Designing a minibinder against a SnoaL-like protein

The target is a SnoaL-like domain-containing protein from Streptomyces. Its binding site spans a helix, neighboring strands and loops, and is met by a helical binder of 94 residues.

Target sequence: MTEHPTPLHTLYGRWLEDLWNGDPSVAAEIVSPDFVGHWPDHEVHGPDGLAAAVRETHAMFDGVSFTLAVGPLVDGDMVAGRWIGSGKSRQGTARFIGNDILRARDGLFTEYWVATVVLP

Starting binder: SMELTEKEKDSIVEDAIEFAKKYVRELGTSFERALSMSLTFLRILAVVVMSKKFGNATPEEFEEALEKEMKILKKRFLKKYKKFEKEEKKRRGL

A model of the two together, with the target as the first chain:
């Protein structure tokens, strides 16, 4: 089914497919220079910080993928989505769920909150 | 009971240490950030192994068992990580 997404629906699609499932170097095309990402125990700053976070995730696993399960939901400058992730390790395949909340300005994400948990 | 074997604990800790070394040496991150991410990875690996072994446990049983095992794994990992950090700093002349 093909949708006619708003700019923020499209931007979130790039967040998952081009960045997290793809190439960390595209971070500067998706987030602003003043970007702040809030993980449960640390913060990530700017496109370079985000690219590093993506590289870290890619380094943990021999192949990682994220699939949208719910959303994205767009309300004004806010986007929310729920994803399912998987990654292969030498101990087996890890599975994850997570919820993204993002704020946008001028066609770029400026702030991000993530809650995530590894599934049994 | 819902415990990892010694071989499983050793394997999990070794994979987390290998990641920590790679993260510090190849990705140029600080020792503090590498420690934090390696502890996250340690927990992920424990869940992967335990979920394969104890798939019939209730969520509450699994979480309790995981907490107990993580205390052991974290202690062993931290001992190895502190040794790695000390040796790596000495290597770098810090």
């Amino acid at each position: 089914m093909t949708e006619h997404p708003t700019p923020l629906h499209t931007l979130y699609g790039r967040w998952l497919e081009d960045l997290w499932n793809g190439d960390p170097s595209v971070a500067a095309e998706i987030v602003s220079p003043d970007f702040v990402g809030h993980w449960p125990d640390h913060e990530v700053h700017g496109p370079d910080g985000l690219a590093a976070a993506v590289r870290e995730t890619h380094a943990m696993f021999d192949g990682v993928s994220f699939t949208l399960a719910v959303g994205p939901l767009v309300d004004g400058d806010m986007v929310a989505g729920r994803w399912i992730g998987s990654g292969k390790s030498r101990q087996g395949t890890a599975r994850f769920i997570g919820n993204d909340i993002l704020r946008a300005r001028d066609g770029l994400f400026t702030e991000y909150w993530v809650a995530t948990v590894v599934l049994p | 009971s819902m415990e990892l074997t010694e071989k499983e604990k050793d394997s999990i800790v070794e994979d987390a240490i290998e990641f920590a070394k790679k993260y510090v040496r190849e990705l140029g991150t600080s020792f503090e950030r590498a420690l934090s991410m390696s502890l996250t990875f340690l927990r992920i690996l424990a869940v992967v192994v335990m979920s394969k072994k104890f798939g019939n446990a209730t969520p509450e049983e699994f979480e309790e068992a995981l907490e107990k095992e993580m205390k052991i794994l974290k202690k062993r990992f931290l001992k190895k990580y502190k040794k790695f950090e000390k040796e790596e700093k000495k290597r770098r002349g810090l």

Binder helix 1 lies by target E56, A59, M60, R90 and Q91, while helix 2 runs from target E56 past F61 and F96 to Q91 and P120. All structures and binding effects here come from computation, not experiment. Each candidate is made from, and compared with, the current lead, initially the starting binder. Mutated positions always belong to the binder.

1. Q: V48, in helix 2, rests against target Q91, G92, T93 and A94. Is V to L at position 48 predicted to hurt or help binding?

A: It hurts, by a wide margin. Leucine reaches the same residues, so its extra length probably crowds a spot that valine already fills.

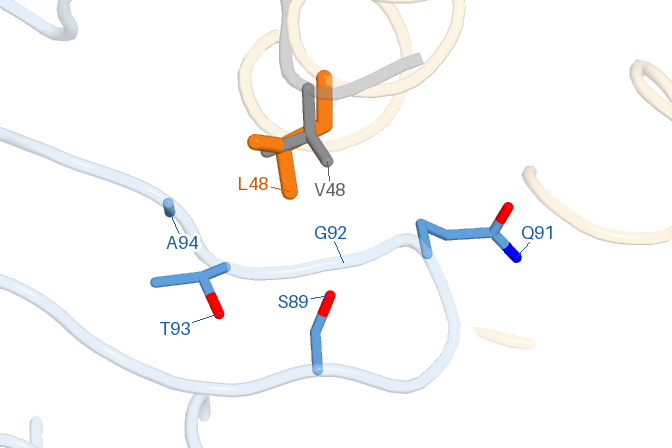
V to L at position 48 beside target Q91, G92, T93 and A94, with the old side chain gray, the new one orange and target residues blue. The close-ups each come from a single predicted structure, whose polar contacts are dashed; a bond that most other predictions lack is treated as absent in the text.

2. Q: D15, in helix 1, forms a salt bridge with target R90 and a hydrogen bond with Q91. With D to Q at position 15, is binding predicted to be tighter?

A: No, much less tight. Glutamine touches target R90 but makes neither bond, suggesting that aspartate's negative charge and short reach matter here.

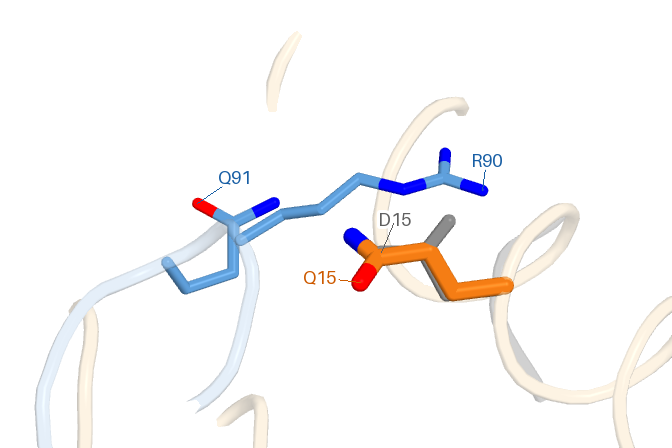
D to Q at position 15, with target R90 and Q91.

3. Q: M2, in a loop, has no lasting target contact. If the binder carried M to I at position 2, would predicted binding get stronger?

A: No, it would stay about the same. Isoleucine also sits clear of the target.

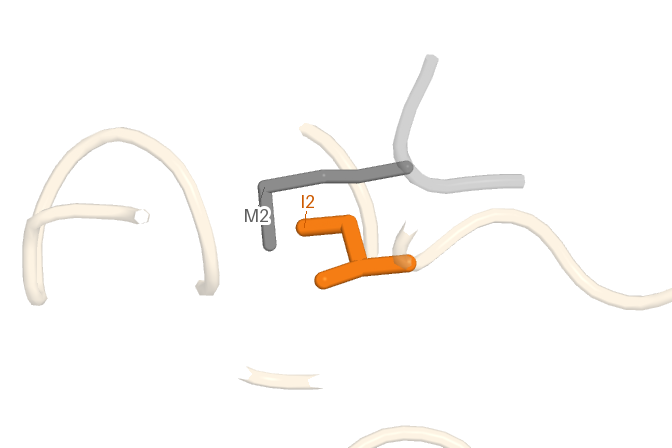
M to I at position 2, with no target residue close enough to draw.

4. Q: F54, another loop residue, does not steadily touch the target. Would F to R at position 54 count as affinity-maturing in the model?

A: Yes, predicted affinity improves, and this becomes the current lead. Arginine only grazes target P120, which hardly explains the gain; a charged side chain may simply suit this loop better.

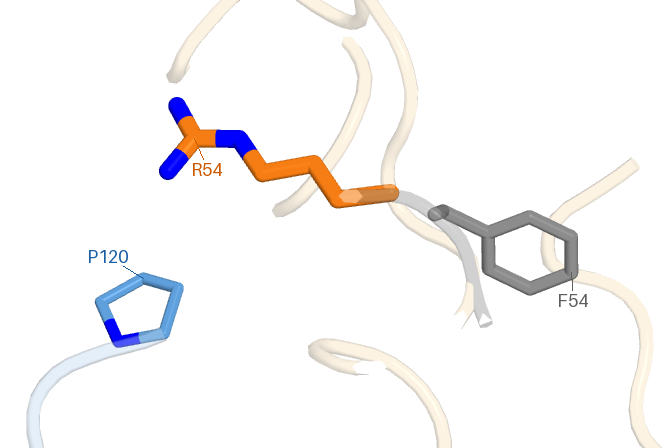
F to R at position 54, with target P120.

5. Q: In helix 2, F41 lies against target M60, L45 lies against Q91, and K52 hydrogen-bonds to the Q91 backbone. Is a candidate with F to H at position 41, L to Y at position 45 and K to L at position 52 predicted to bind worse?

A: Yes, far worse, and its placement on the target is uncertain. Histidine is more polar, tyrosine is bulkier, and leucine cannot make lysine's hydrogen bond, but the blame cannot be apportioned.

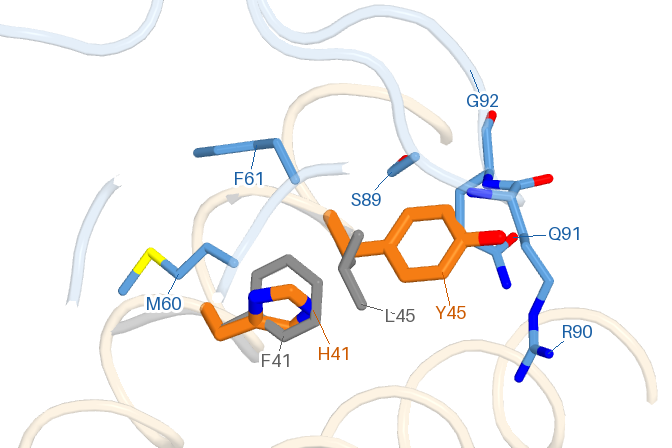
F to H at position 41 and L to Y at position 45, overlaid on the earlier design's pose, with target M60, F61 and Q91.

6. Q: F41 sits against target M60. Might F to L at position 41 be expected to bind more poorly?

A: No, binding should be similar. Leucine only brushes target M60, so the aromatic ring seems dispensable. The current lead keeps F41.

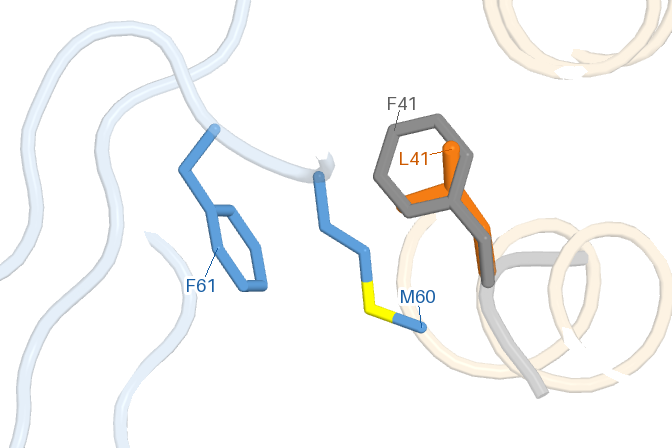
F to L at position 41, with target M60 and F61.

7. Q: In helix 2, M37 grazes target E56 and M60, and V48 meets Q91, G92 and A94; F62, in helix 3, meets target P120. Do M to K at position 37, V to L at position 48 and F to Y at position 62 hurt or help predicted binding?

A: They hurt greatly. K37 only skims target H42, E56 and M60, while L48 adds target T93. Y62 loses target P120, and binder V47 loses target V118. Leucine at 48 is a likely contributor, having been damaging alone.

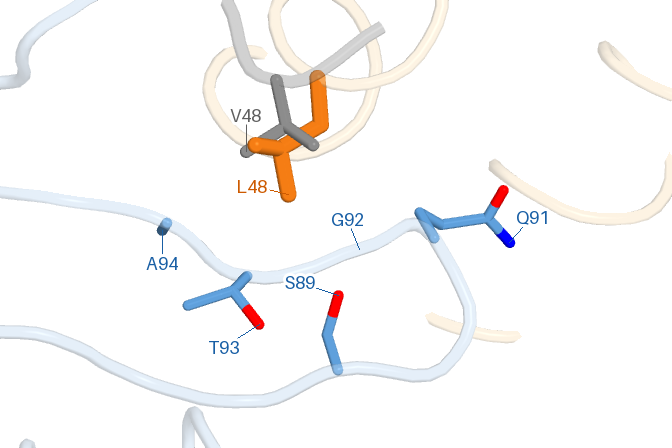
V to L at position 48, with target Q91, G92, T93 and A94.

8. Q: L45 leans on target Q91. With L to R at position 45, does the modelled binder hold more tightly?

A: No, less tightly. Arginine hydrogen-bonds to target Q91 and the M60 backbone and touches S89, while binder E14 gains a salt bridge with target R90. These additions do not explain the loss; partly burying a charge may cost more than they return.

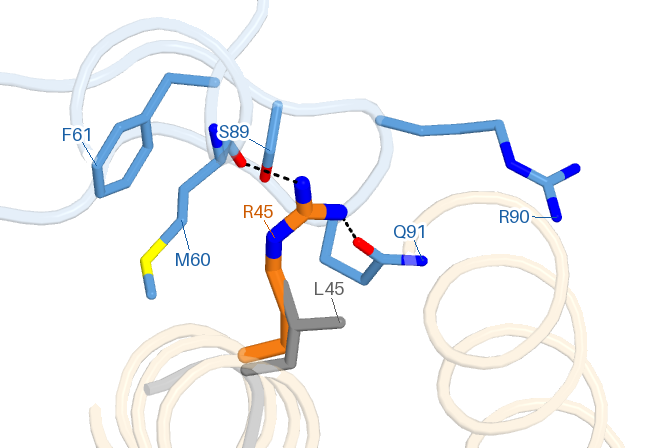
L to R at position 45, with target M60, S89, R90 and Q91.

9. Q: F41 contacts target M60. If the binder carried T in place of F at position 41, would predicted binding strengthen?

A: No, it would weaken. Threonine still touches target M60, binder K22 gains contact with target A59, and binder T29 hydrogen-bonds to target E56. Since leucine is tolerated, threonine may be too small or polar, or less comfortable in a helix.

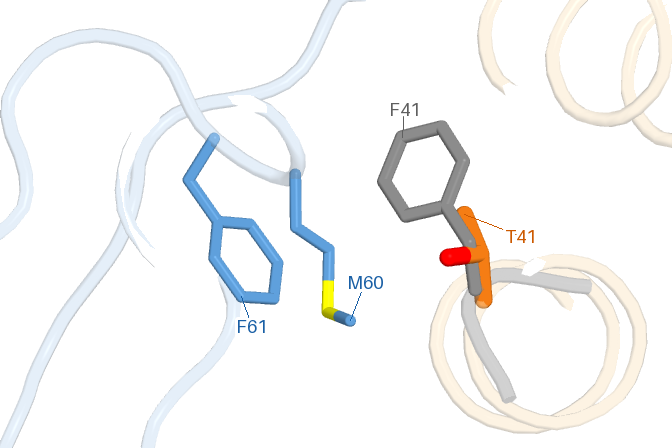
F to T at position 41, with target M60 and F61.

10. Q: L27, in helix 1, just brushes target A59. Would L to I at position 27 be expected to mature affinity?

A: No, predicted affinity stays about flat. Isoleucine makes the same faint contact, probably too peripheral for the change in branching to matter.

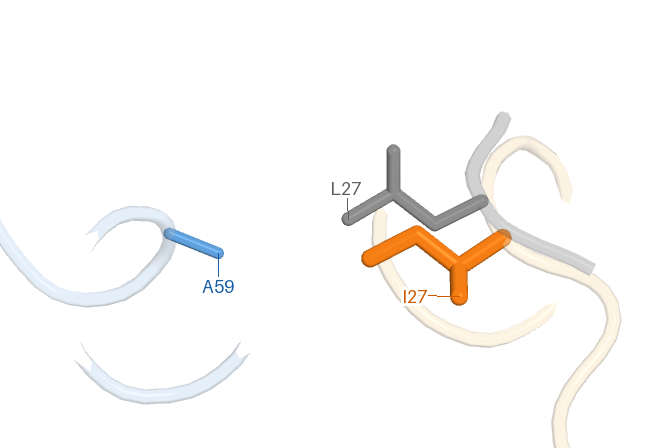
L to I at position 27, with target A59.

11. Q: F19, in helix 1, covers target A59 and M60; in helix 2, F41 meets target M60, and I44 meets F61 and F96. Is a candidate with F to A at position 19, F to H at position 41 and I to W at position 44 predicted to bind worse?

A: Yes, far worse. A19 retains only a faint touch on target A59. H41 hydrogen-bonds to the target M60 backbone and reaches F61, W44 adds target M60 and V118, and binder T29, L45 and V47 gain contacts too. Lost hydrophobic cover at 19, polarity at 41 or crowding at 44 could outweigh these additions.

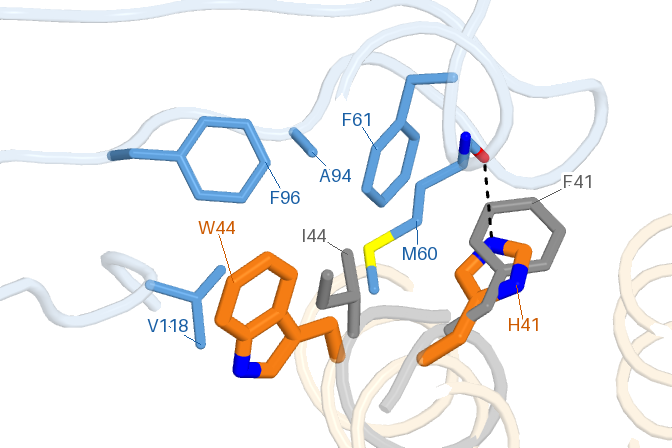
I to W at position 44 and F to H at position 41, with target M60, F61, F96 and V118.

12. Q: M37 lightly touches target E56 and M60. Might M to R at position 37 be expected to bind more poorly?

A: No, it should bind better, and it becomes the current lead. Arginine lies against both residues and forms a salt bridge with target E56, the likely source of the gain. Lysine in candidate 7 makes no such bridge.

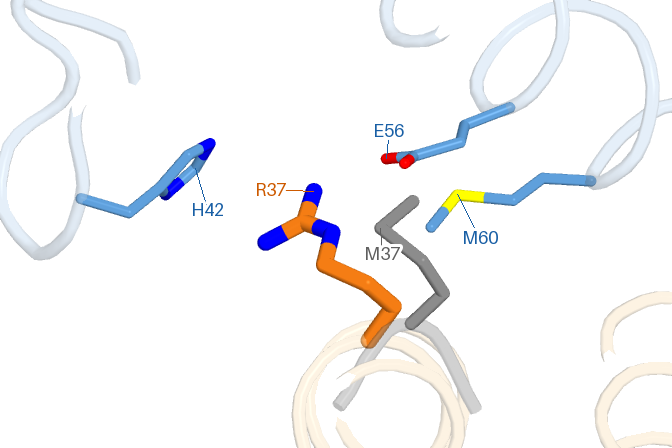
M to R at position 37, with target H42, E56 and M60.

13. Q: F41 now touches both target M60 and F61. Does F to L at position 41 hurt or help predicted binding?

A: Neither. Leucine keeps both contacts, apparently supplying enough hydrophobic surface, and the current lead stands.

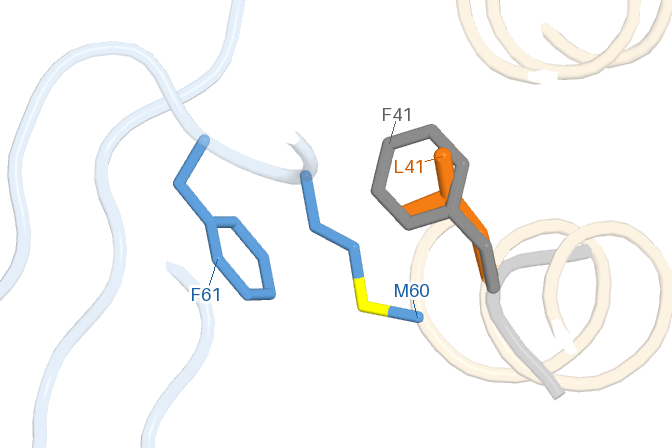
F to L at position 41, with target M60 and F61.

14. Q: K22, in helix 1, grazes target A59; in helix 2, I44 nestles against target F61, F96 and V118, and S51 meets P120. With K to N at position 22, I to L at position 44 and S to N at position 51, is binding predicted to be tighter?

A: No, far less tight. N22 leaves the target and L44 loses target F96, although N51 hydrogen-bonds to the target P120 backbone and binder R54 settles against that proline. A poorer fit at 44 is plausible, but no mutation here is tested alone.

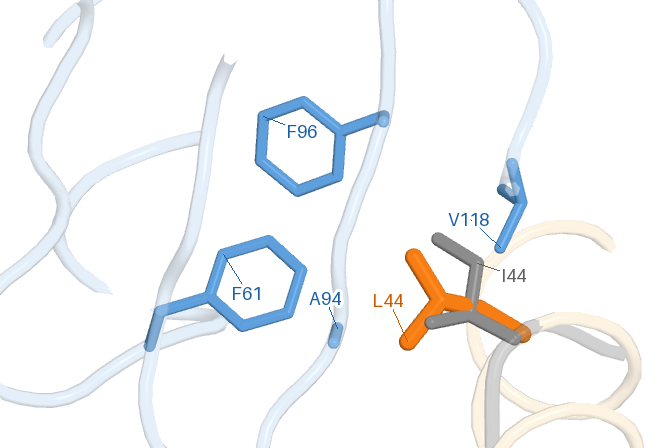
I to L at position 44, with target F61, F96 and V118.

15. Q: Y23, in helix 1, lies against target E56 and hydrogen-bonds to it. If the binder carried Y to N at position 23, would predicted binding get stronger?

A: Yes, it would, giving a new current lead. Asparagine scarcely reaches target E56, but binder R33 now presses against that residue and binder K22 against target A59. Binder E18 loses its salt bridge to target R90, and binder F41 loses target F61. Removing the bulky ring may let neighbors settle better.

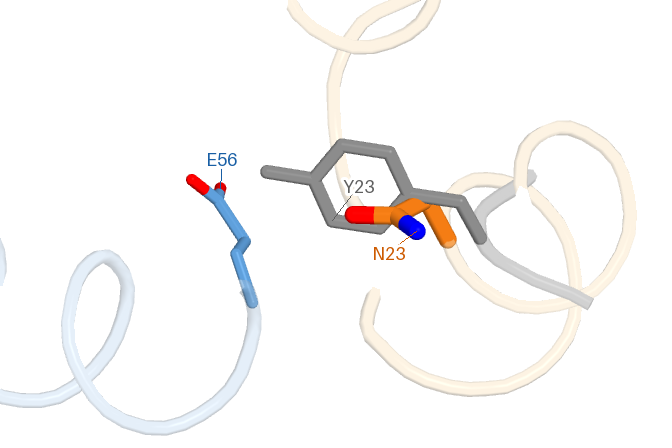
Y to N at position 23, with target E56.

16. Q: F41 is back to touching only target M60. Would F to L at position 41 be expected to mature affinity now?

A: No, predicted affinity stays level. Leucine holds target M60, again seeming an adequate substitute, while binder D15 loses some packing against target R90.

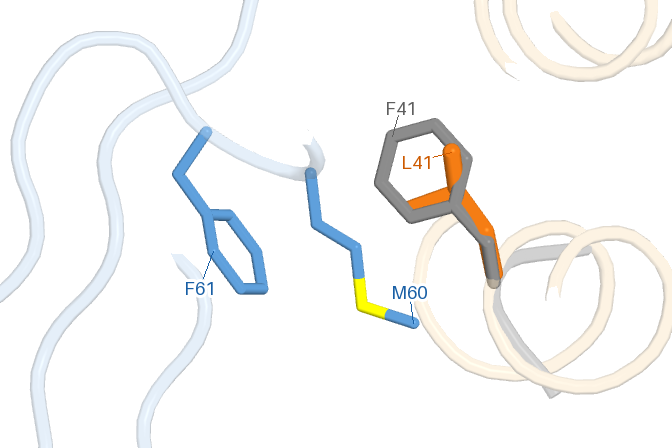
F to L at position 41, with target M60 and F61.

17. Q: F19 covers target A59 and M60, N23 grazes target E56, and F62 meets target P120. Is a candidate with F to Y at position 19, N to L at position 23 and F to W at position 62 predicted to bind worse?

A: No, it is better, and all three mutations enter the current lead. Y19 keeps its packing and adds a hydrogen bond to the target E56 backbone. L23 rests against target E56, and W62 stays on target P120. The new bond and closer fit may both help, but the credit is shared.

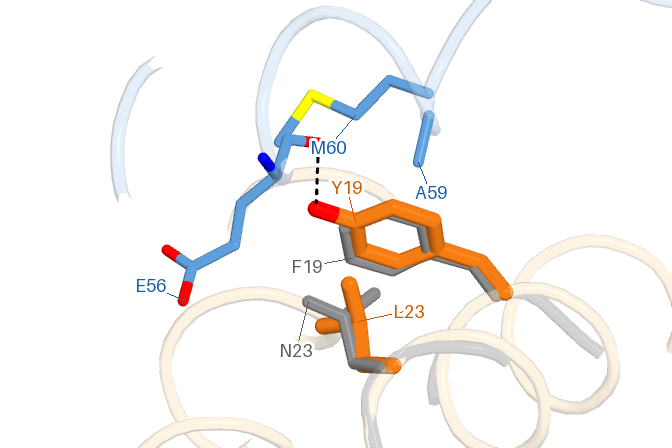
F to Y at position 19 and N to L at position 23, with target E56, A59 and M60.

18. Q: Loop residue S30 has no lasting target contact, F41 meets target M60, and W62 meets target P120. Might S to D at position 30, F to L at position 41 and W to F at position 62 be expected to bind more poorly?

A: No, binding should be similar, and the current lead stays. D30 remains clear of the target, L41 and F62 keep the contacts, and binder T40 picks up target M60. Tryptophan at 62 therefore seems inessential, unless effects cancel.

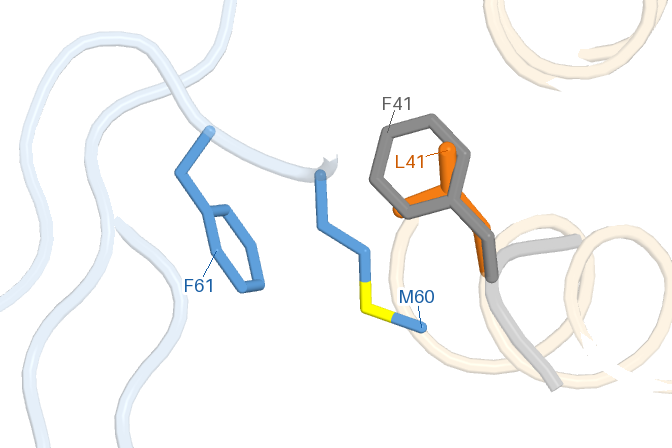
F to L at position 41, with target M60 and F61.

19. Q: K74, in helix 3, makes no steady contact with the target. Does K to R at position 74 hurt or help predicted binding?

A: Neither. Arginine keeps the charge and also stays off the interface. Binder L27 loses contact with target E56, with no evident cost.

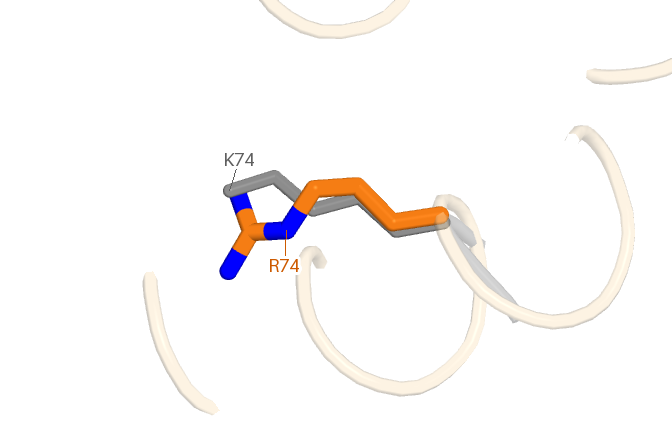
K to R at position 74, with no target residue close enough to draw.

The best design is candidate 17, predicted to bind far better than the start, with a confidently modelled interface. Relative to the start, it carries Y19, L23, R37, R54 and W62.

Final binder: SMELTEKEKDSIVEDAIEYAKKLVRELGTSFERALSRSLTFLRILAVVVMSKKRGNATPEEWEEALEKEMKILKKRFLKKYKKFEKEEKKRRGL

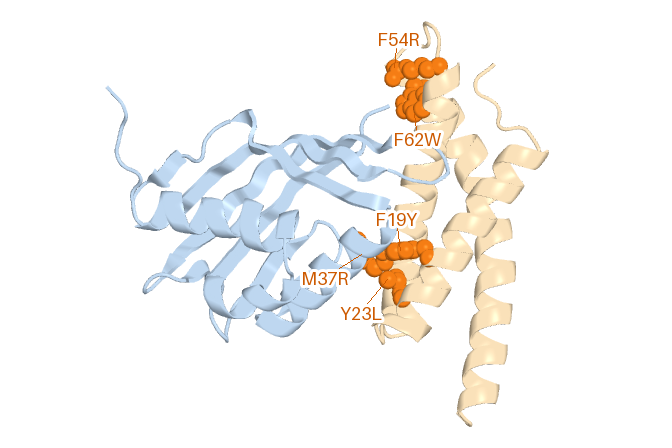
The final complex, with the target pale blue, the binder pale orange and side chains that differ from the start as orange spheres.

The predictions favor complementary charges at both ends of the site: binder R33 and R37 toward target E56, and binder D15 toward target R90. Binder S11, D15 and K52 also hydrogen-bond to target Q91. Between these anchors, the favored design has an aromatic residue at binder position 19 over target A59 and M60, phenylalanine or leucine at 41, isoleucine at 44 against target F61, F96 and V118, leucine at 45 and compact valine at 48. Phenylalanine or tryptophan at 62 covers target P120. Position 23 does better with something smaller than tyrosine, and loop position 54 with arginine than phenylalanine.

The predictions argue against neutralizing D15, lengthening V48, or placing arginine at 45 or threonine at 41. Histidine at 41 and replacements of I44 are suspect, though seen only in combinations. Extra contacts alone are a poor guide, since several candidates gain them and still lose predicted affinity.